Scientist: A tyrosine stands out at this site, next to a phenylalanine at the start of a helix. It belongs to a bacterial nucleotidyltransferase family protein, and the binder is an 84-residue minibinder.

The target sequence is MTQQQLLQTLRHAQKELQANFGIEKIAIFGSYARNQAQEGSDVDIAILQTQKKDYFSRLKAIHYLEKLLNKKVDMGYLDTMRTIIRQQVEKEMIHVE

The starting binder is SSEKKYEKVIKVVDKIREQKSDEEAIELVKKLAEDPEFQDEELVEVLEDIIEDYKENPDDFNEDDKEIVVLLKLLLKLLRKKMQ

This is the structural model for those sequences.
């Protein structure tokens, strides 16, 4: 899966993420954002905006995306990341439009 | 498999949220621990991961989530007894 295929798939999923899980804005980071992903690479997603922090709704969103992408998904809130990690994510992240 | 990894815990959480009282939720958890469908080592591992994530990242959990974590801890305790 290429970076562009990932972004296109997530773009199409945006309505479901908002309607069913309250997740309003996301970005990719990590190997897919750096265009260095290999077969077996995890998909790293930052939540940039959400209606509320709801752990089990996020878990459902992870499950939904893992089924859609057929890949392991790590999803976290940008504003609760440790500062050093958040700063690195902000430098490399690509917003899903 | 990873495709089914979260299915059982999501089902547990949904069933807990359907209960109308703490007493009913506790009785549900006791019943789930006796149900062979939920006597699953992958479910135990996911429960352990969620509980650890709560310890490390409590700000990711709202107040309703924290109440659910209490019941998941009970489920984990009961499953460990039943499966051992």
């Amino acid at each position: 899966m290429t970076q562009q295929q990932l972004l296109q798939t997530l773009r199409h999923a945006q309505k479901e993420l908002q309607a069913n899980f309250g997740i309003e804005k996301i970005a990719i980071f990590g190997s897919y954002a750096r265009n260095q992903a290999q077969e077996g690479s995890d998909v790293d997603i930052a939540i940039l905006q959400t209606q509320k922090k709801d752990y089990f709704s996020r878990l459902k969103a992870i499950h939904y995306l893992e089924k859609l992408l057929n890949k392991k998904v790590d999803m976290g809130y940008l504003d609760t990341m440790r500062t050093i990690i958040r700063q690195q994510v902000e430098k490399e992240m690509i917003h899903v439009e | 498999s990873s495709e089914k990894k979260y299915e059982k815990v999501i089902k547990v959480v949904d069933k807990i949220r359907e209960q109308k009282s703490d007493e009913e939720a506790i009785e549900l958890v006791k019943k789930l621990a006796e149900d062979p469908e939920f006597q699953d080592e992958e479910l135990v591992e996911v429960l352990e991961d969620i509980i650890e994530d709560y310890k490390e990242n409590p700000d990711d959990f709202n107040e309703d989530d924290k109440e659910i974590v209490v019941l998941l801890k009970l489920l984990l305790k009961l499953l460990r007894k039943k499966m051992q």

How do they meet?

Colleague: All the structures and outcomes here are a model's predictions, plausible but unconfirmed by measurement. That tyrosine, target Tyr55, lies against binder Ile50, Asp53 and Phe61. Target Phe56 meets binder Val13, Ile50, Ile68 and Leu72. Binder Tyr6 and Ile10 rest farther along the target helix, while binder Asp14 and Asp60 form salt bridges with target Lys60 and Arg58, respectively.

Scientist: What does Asn57Arg do? That binder loop residue has no steady contact with the target.

Colleague: It is predicted to stabilize the complex, and becomes the running best. Arg57 only grazes target Thr80, and binder Tyr6 picks up target Ile62. The longer side chain may help the loop reach the target, but these contacts explain little.

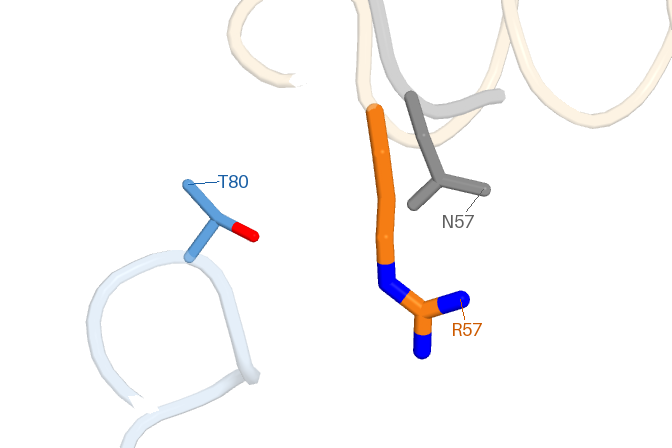
Asn57Arg near target Thr80, with the old side chain gray, the new one orange and target residues blue. The close-ups each come from a single predicted structure, whose polar contacts are dashed; the text counts only contacts that most of the models share.

Scientist: What about Glu3Tyr with Phe61Asn? Binder Glu3 brushes target His63 and Asn70, and Phe61 packs against target Tyr55.

Colleague: That variant underperforms badly in silico. Tyr3 settles against target Glu66 and Lys67, but Asn61 hardly reaches Tyr55, and binder Asp60 loses its salt bridge to Arg58. I suspect a small polar amide is a poor substitute for the ring, though the changes aren't separated.

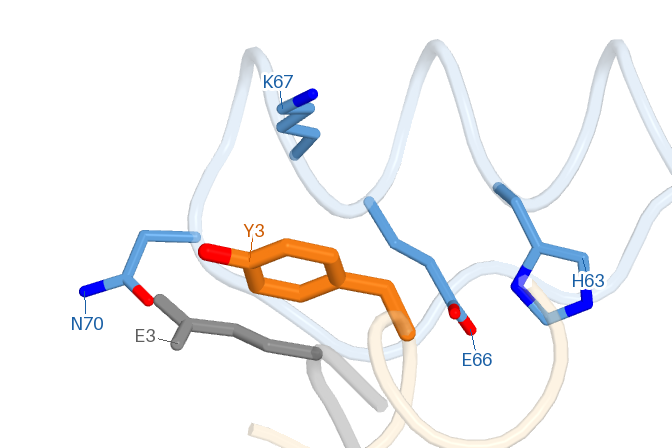
Glu3Tyr with target His63, Glu66, Lys67 and Asn70.

Scientist: Suppose the same two residues change as Glu3Leu and Phe61Tyr, along with Val13Glu. Binder Val13 sits against target Phe56.

Colleague: The complex is predicted to be strongly destabilized. Leu3 meets target Glu66, Asn70 and Lys71, Tyr61 stays on Tyr55, and Glu13 keeps Phe56 while pairing with Lys60. Binder Arg17 loses its salt bridge to target Asp54. A carboxylate beside a hydrophobic ring may cost more than the new pairing repays, but any of the three could contribute.

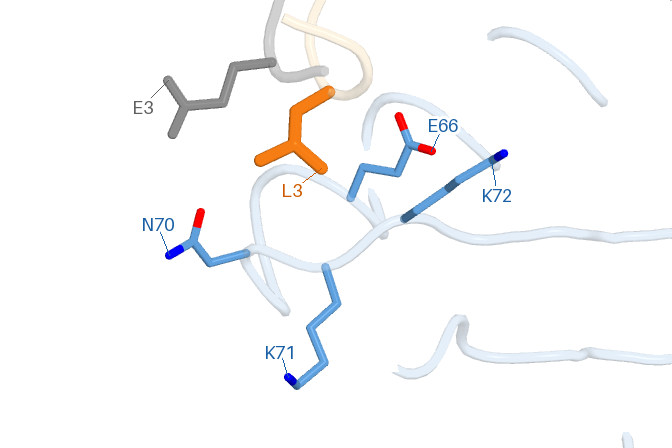
Glu3Leu with target Glu66, Asn70, Lys71 and Lys72.

Scientist: How do Ser2Ala, Tyr6Asp and Asp53Glu fare? Binder Ser2 skims target Glu66, Tyr6 covers Leu59, Ile62 and His63, and Asp53 packs against and hydrogen-bonds to Tyr55.

Colleague: They underperform by a wide margin in silico. Ala2 remains peripheral, and Glu53 keeps Tyr55 while adding a salt bridge to target Arg58. Asp6, however, gives up the ring's packing and puts a negative charge near target Glu66, which seems the likeliest cause.

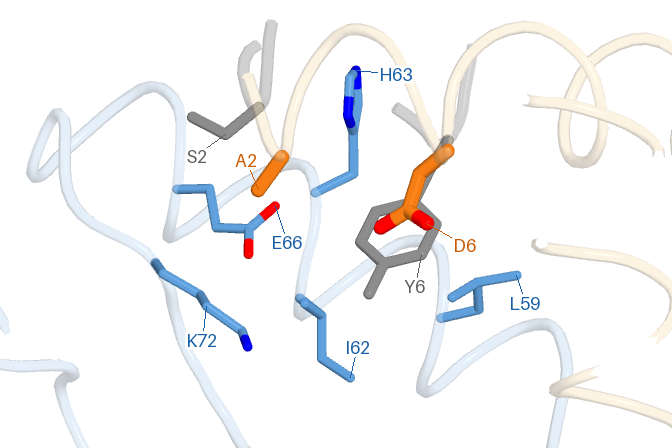
Tyr6Asp and Ser2Ala with target Leu59, Ile62, His63, Glu66 and Lys72.

Scientist: And Asp59Glu with Asp65Asn? Binder Asp59 lightly touches target Lys53 and Thr80. Asp65 lies against target Asp54, Tyr55 and Phe56, and hydrogen-bonds to the Tyr55 backbone.

Colleague: This pair outperforms the running best in silico and takes its place. Glu59 packs against Thr80. Asn65 keeps the backbone bond and adds a hydrogen bond to Asp54. An amide can donate to a carboxylate that another acid would repel, so that is a plausible reason, although Glu59 may share the credit.

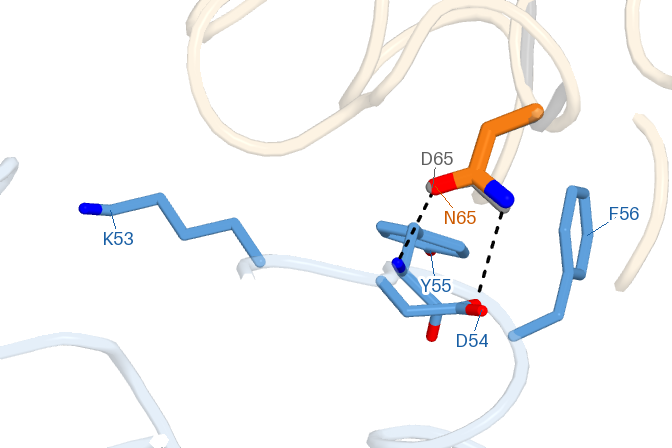
Asp65Asn with target Lys53, Asp54, Tyr55 and Phe56.

Scientist: Take Tyr6Phe, Arg17Lys and Glu59Asp. Binder Tyr6 and Glu59 sit as you described, and Arg17 pairs with target Asp54 while lying near Lys60.

Colleague: Predicted stability is about the same, so the running best stays. Phe6 retains target Leu59 and His63, though not Ile62. Lys17 has no steady partner, and Asp59 makes only glancing contacts. Apparently the hydroxyl at 6 and the salt bridge at 17 are dispensable, unless the changes offset each other.

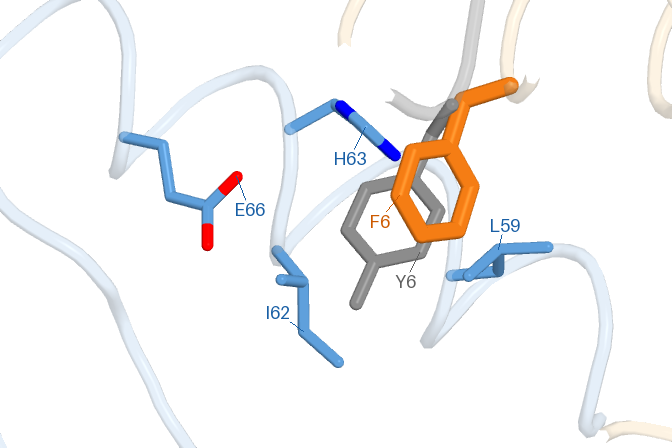
Tyr6Phe with target Leu59, Ile62, His63 and Glu66.

Scientist: What happens with Glu3Lys, Arg17Gln and Leu71Asn? Binder Glu3 now has a backbone hydrogen bond to target His63, Arg17 still sits between Asp54 and Lys60, and Leu71 has no steady target contact.

Colleague: Together they are predicted to stabilize the complex, and all three enter the running best. Lys3 brushes target His63, Lys67 and Asn70, Gln17 just reaches Lys60, and Asn71 stays clear of the target. Binder Val69 regains contact with Phe56. Removing a positive charge beside Lys60 may help, but no change is isolated.

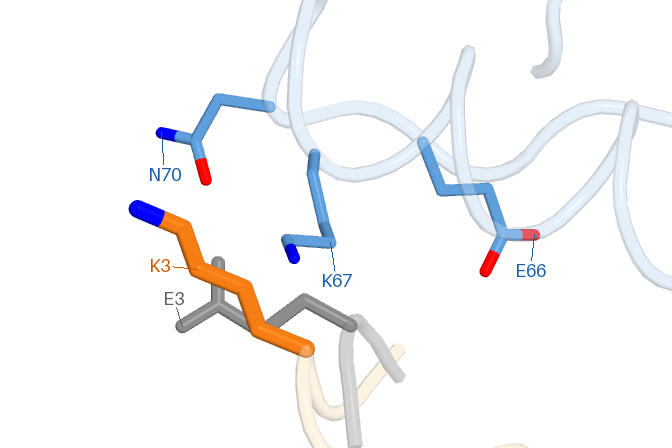
Glu3Lys with target Glu66, Lys67 and Asn70.

Scientist: Consider Glu59Pro with Asp60Glu. Binder Glu59 rests on target Thr80. Asp60 pairs with Arg58, packs against Tyr77, hydrogen-bonds to Thr80 and makes a backbone-to-backbone bond with Tyr55.

Colleague: The prediction is a large destabilization. Pro59 still meets Thr80, and Glu60 keeps Arg58, Tyr77 and the backbone bond, but the hydrogen bond to Thr80 goes. The extra methylene may misplace the carboxylate, or proline may constrain the loop unfavorably.

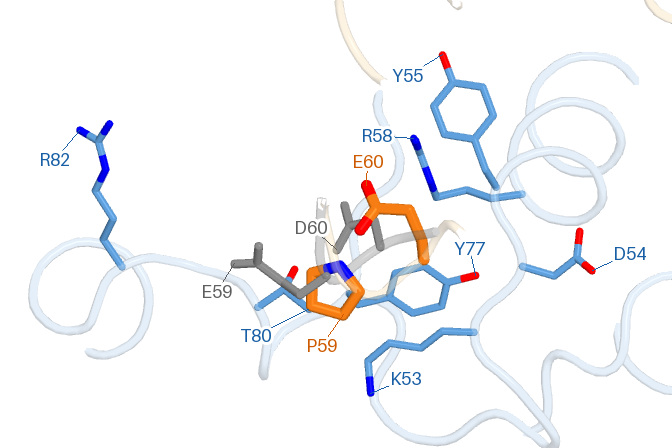
Asp60Glu and Glu59Pro with target Lys53, Asp54, Tyr55, Arg58, Tyr77, Thr80 and Arg82.

Scientist: What of Gln17Lys, Asp53Glu and Phe61Met? Binder Gln17 grazes target Lys60, while Asp53 and Phe61 both hold Tyr55.

Colleague: In silico, the variant falls far below the running best. Lys17 puts a positive charge back near Lys60. Glu53 and Met61 both pack against Tyr55, but that residue loses its hydrogen bonds with binder positions 53 and 60. Longer or more flexible side chains may hold the tyrosine less precisely, though the blame can't be divided.

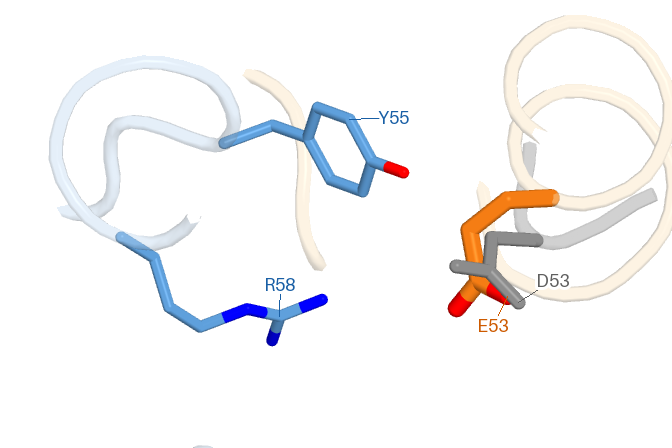
Asp53Glu with target Tyr55 and Arg58.

Scientist: And Lys3Glu, Ile50Met and Glu59Asp? Binder Lys3 skims the target around His63, Ile50 touches both Tyr55 and Phe56, and Glu59 meets Thr80.

Colleague: They neither outperform nor underperform in silico, and aren't kept. Met50 reaches both rings, suggesting that another hydrophobic side chain can serve there. Glu3 and Asp59 touch the target only lightly. Since position 3 reverts without evident cost, its lysine probably wasn't the main source of the earlier gain.

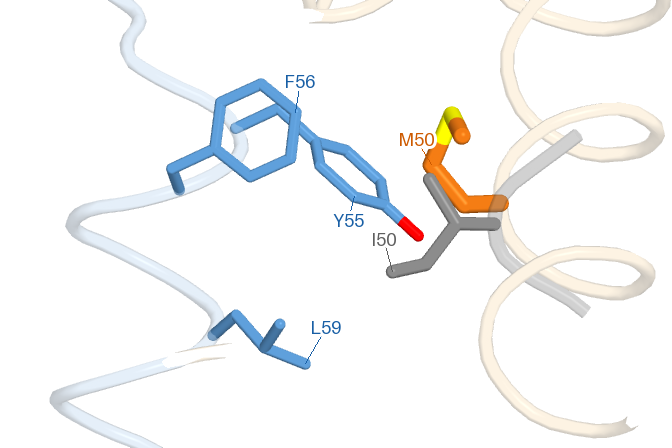
Ile50Met with target Tyr55, Phe56 and Leu59.

Scientist: How about Ile10Val, Glu59Arg and Asp60Thr? Binder Ile10 packs against target Lys60 and His63, Glu59 against Thr80, and Asp60 links Tyr55, Arg58, Tyr77 and Thr80.

Colleague: This variant underperforms severely in silico. Its placement on the target is too uncertain to read contacts from. On chemistry alone, threonine can't form the Arg58 salt bridge, arginine adds positive charge near a basic patch, and valine offers less packing surface. Any of those could matter.

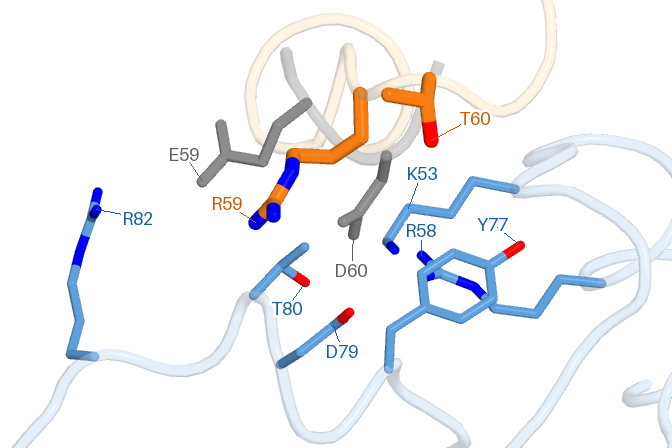
Asp60Thr and Glu59Arg, overlaid on the earlier design's pose, with target Lys53, Arg58, Tyr77, Asp79, Thr80 and Arg82.

Scientist: What does Lys3Arg do alone? The binder lysine brushes target His63, Lys67 and Asn70.

Colleague: Predicted stability hardly moves, so Lys3 stays. Arg3 packs against Asn70 and makes a backbone hydrogen bond to His63. Contacts from this probably mobile end of the binder seem to add little.

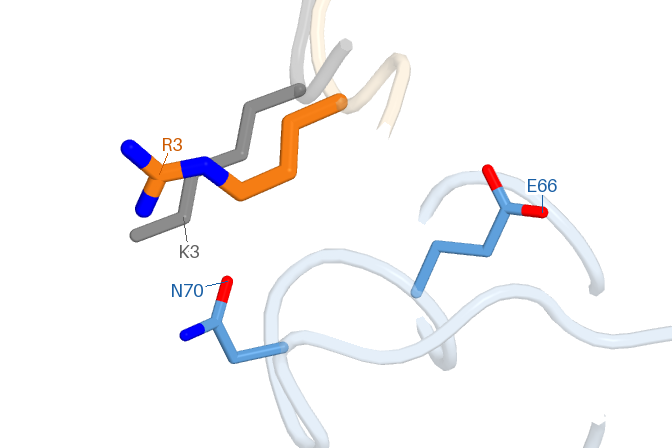
Lys3Arg with target Glu66 and Asn70.

Scientist: And Phe61Tyr with Ile68Met? Binder Phe61 lies on target Tyr55, and Ile68 on Phe56.

Colleague: That combination is predicted to destabilize the complex. Both new side chains keep their partners, but binder Asp53 loses its packing and hydrogen bond with Tyr55, and binder Tyr6 slips off Ile62. Either the added hydroxyl or the differently shaped methionine may disturb the fit around the target's two rings.

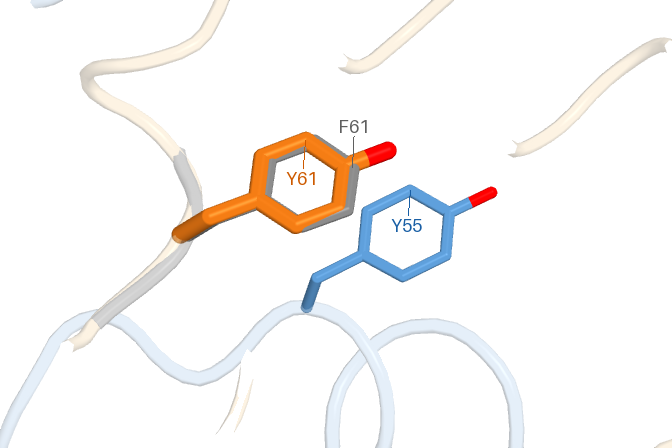
Phe61Tyr with target Tyr55.

Scientist: What about Asp60Asn by itself? That's the binder aspartate touching target Tyr55, Arg58, Tyr77 and Thr80.

Colleague: It underperforms the running best in silico. Asn60 keeps Tyr77 and the Thr80 hydrogen bond, but loses the Arg58 salt bridge and the backbone bond to Tyr55. The two residues are nearly the same size, so the charge probably matters. Glutamate's showing, albeit alongside a proline, hints that length matters too.

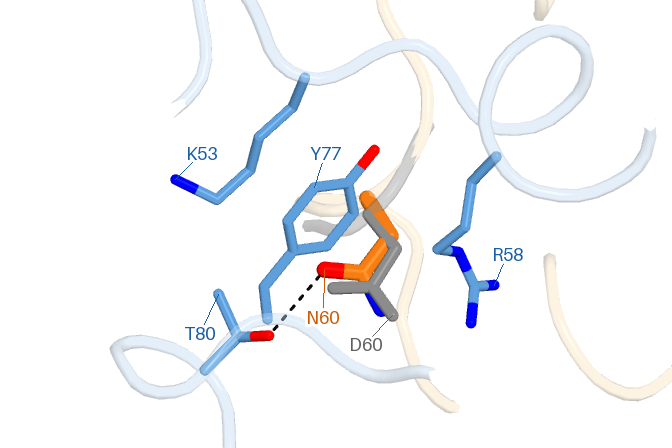
Asp60Asn with target Lys53, Arg58, Tyr77 and Thr80.

Scientist: Suppose we pair Lys3Tyr with Glu59Ser. Binder Lys3 has its light contacts near target Asn70, and Glu59 rests against Thr80.

Colleague: The variant comes out about level in silico and isn't adopted. Tyr3 packs against target Glu66 and Asn70, while Ser59 just grazes Lys53 and Thr80. Both positions look tolerant. That also points to Phe61Asn as the likelier problem when it accompanied a tyrosine at 3.

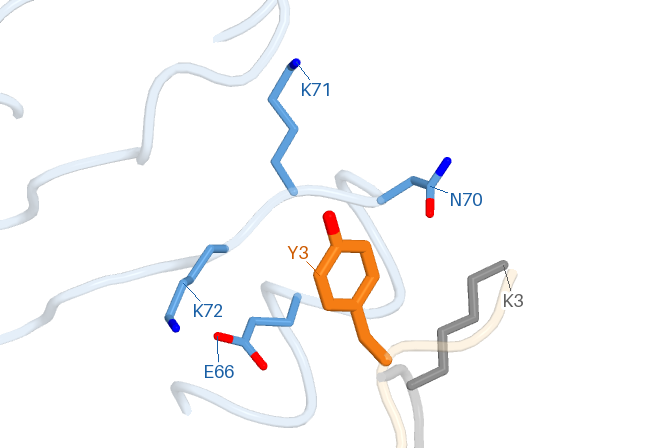
Lys3Tyr with target Glu66, Asn70, Lys71 and Lys72.

Scientist: How do Tyr6Lys, Phe61Leu and Ile68Ser compare? Binder Tyr6 covers target Leu59, Ile62 and His63, Phe61 meets Tyr55, and Ile68 meets Phe56.

Colleague: They are predicted to destabilize the complex greatly. Lys6 retains only Leu59, and Leu61 has no steady contact, although Ser68 still touches Phe56. Binder Ile50 shifts from both target rings to Leu59. A new salt bridge from binder Glu7 to target Lys67 apparently can't compensate for so much lost packing.

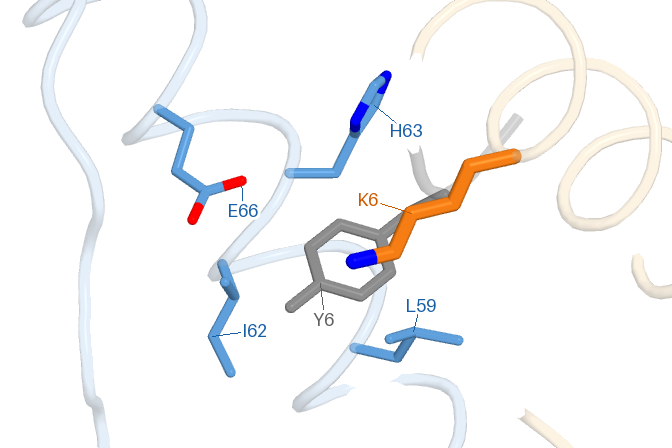
Tyr6Lys with target Leu59, Ile62, His63 and Glu66.

Scientist: What about Glu56Ala? Binder Glu56 makes a backbone hydrogen bond to target Arg82.

Colleague: The complex is predicted to be about as stable as before, and Glu56 stays. Ala56 has no steady target contact, so that bond at the rim of the site seems to contribute little.

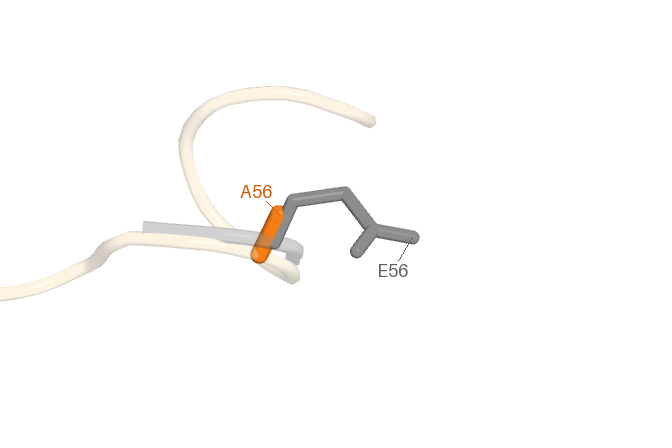
Glu56Ala, with no target residue close enough to draw.

Scientist: And Val69Leu? Binder Val69 packs against target Phe56.

Colleague: There's no appreciable difference in silico, so the valine remains. Leu69 no longer touches Phe56 steadily, but several other binder side chains surround that ring, which may make this contact expendable.

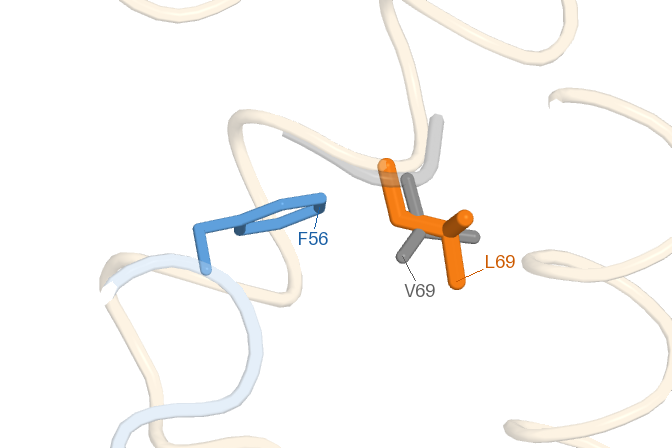
Val69Leu with target Phe56.

Scientist: Which design is best overall, then?

Colleague: The one carrying Glu3Lys, Arg17Gln, Asn57Arg, Asp59Glu, Asp65Asn and Leu71Asn. It far outperforms the starting binder in silico, and its interface is predicted with confidence.

Its sequence is SSKKKYEKVIKVVDKIQEQKSDEEAIELVKKLAEDPEFQDEELVEVLEDIIEDYKERPEDFNEDNKEIVVNLKLLLKLLRKKMQ

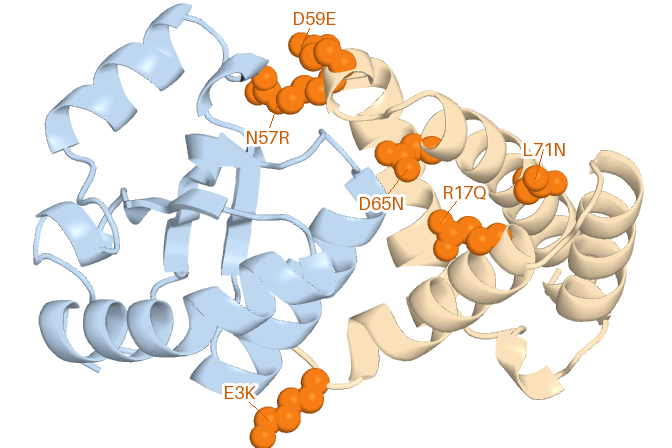
The whole final complex, with the target pale blue, the binder pale orange and side chains that differ from the start shown as orange spheres.

Scientist: So what does this target want from a binder?

Colleague: The predictions favor a close fit around target Tyr55 and Phe56. On the binder, that means phenylalanine at 61, aspartate at 53 to hydrogen-bond with the tyrosine, and hydrophobic side chains at 13, 50, 68 and 72. An aromatic ring at binder 6 suits target Leu59 and His63, with binder Ile10 alongside. Much of that rests on combined changes or on contacts alone.

The most direct evidence is for binder Asp60, whose short, charged side chain joins target Arg58 and Thr80, and for arginine over asparagine at binder 57. Neutral amides appear preferable at binder 65, beside target Asp54, and at 17, beside target Lys60. Binder positions 3, 56, 59 and 69 leave some freedom.

The predictions argue against charges at binder 6 or 13, replacing Phe61, lengthening Asp53, and lengthening or neutralizing Asp60. Above all, they disfavor trading the packing around the target's two rings for extra contacts at the rim.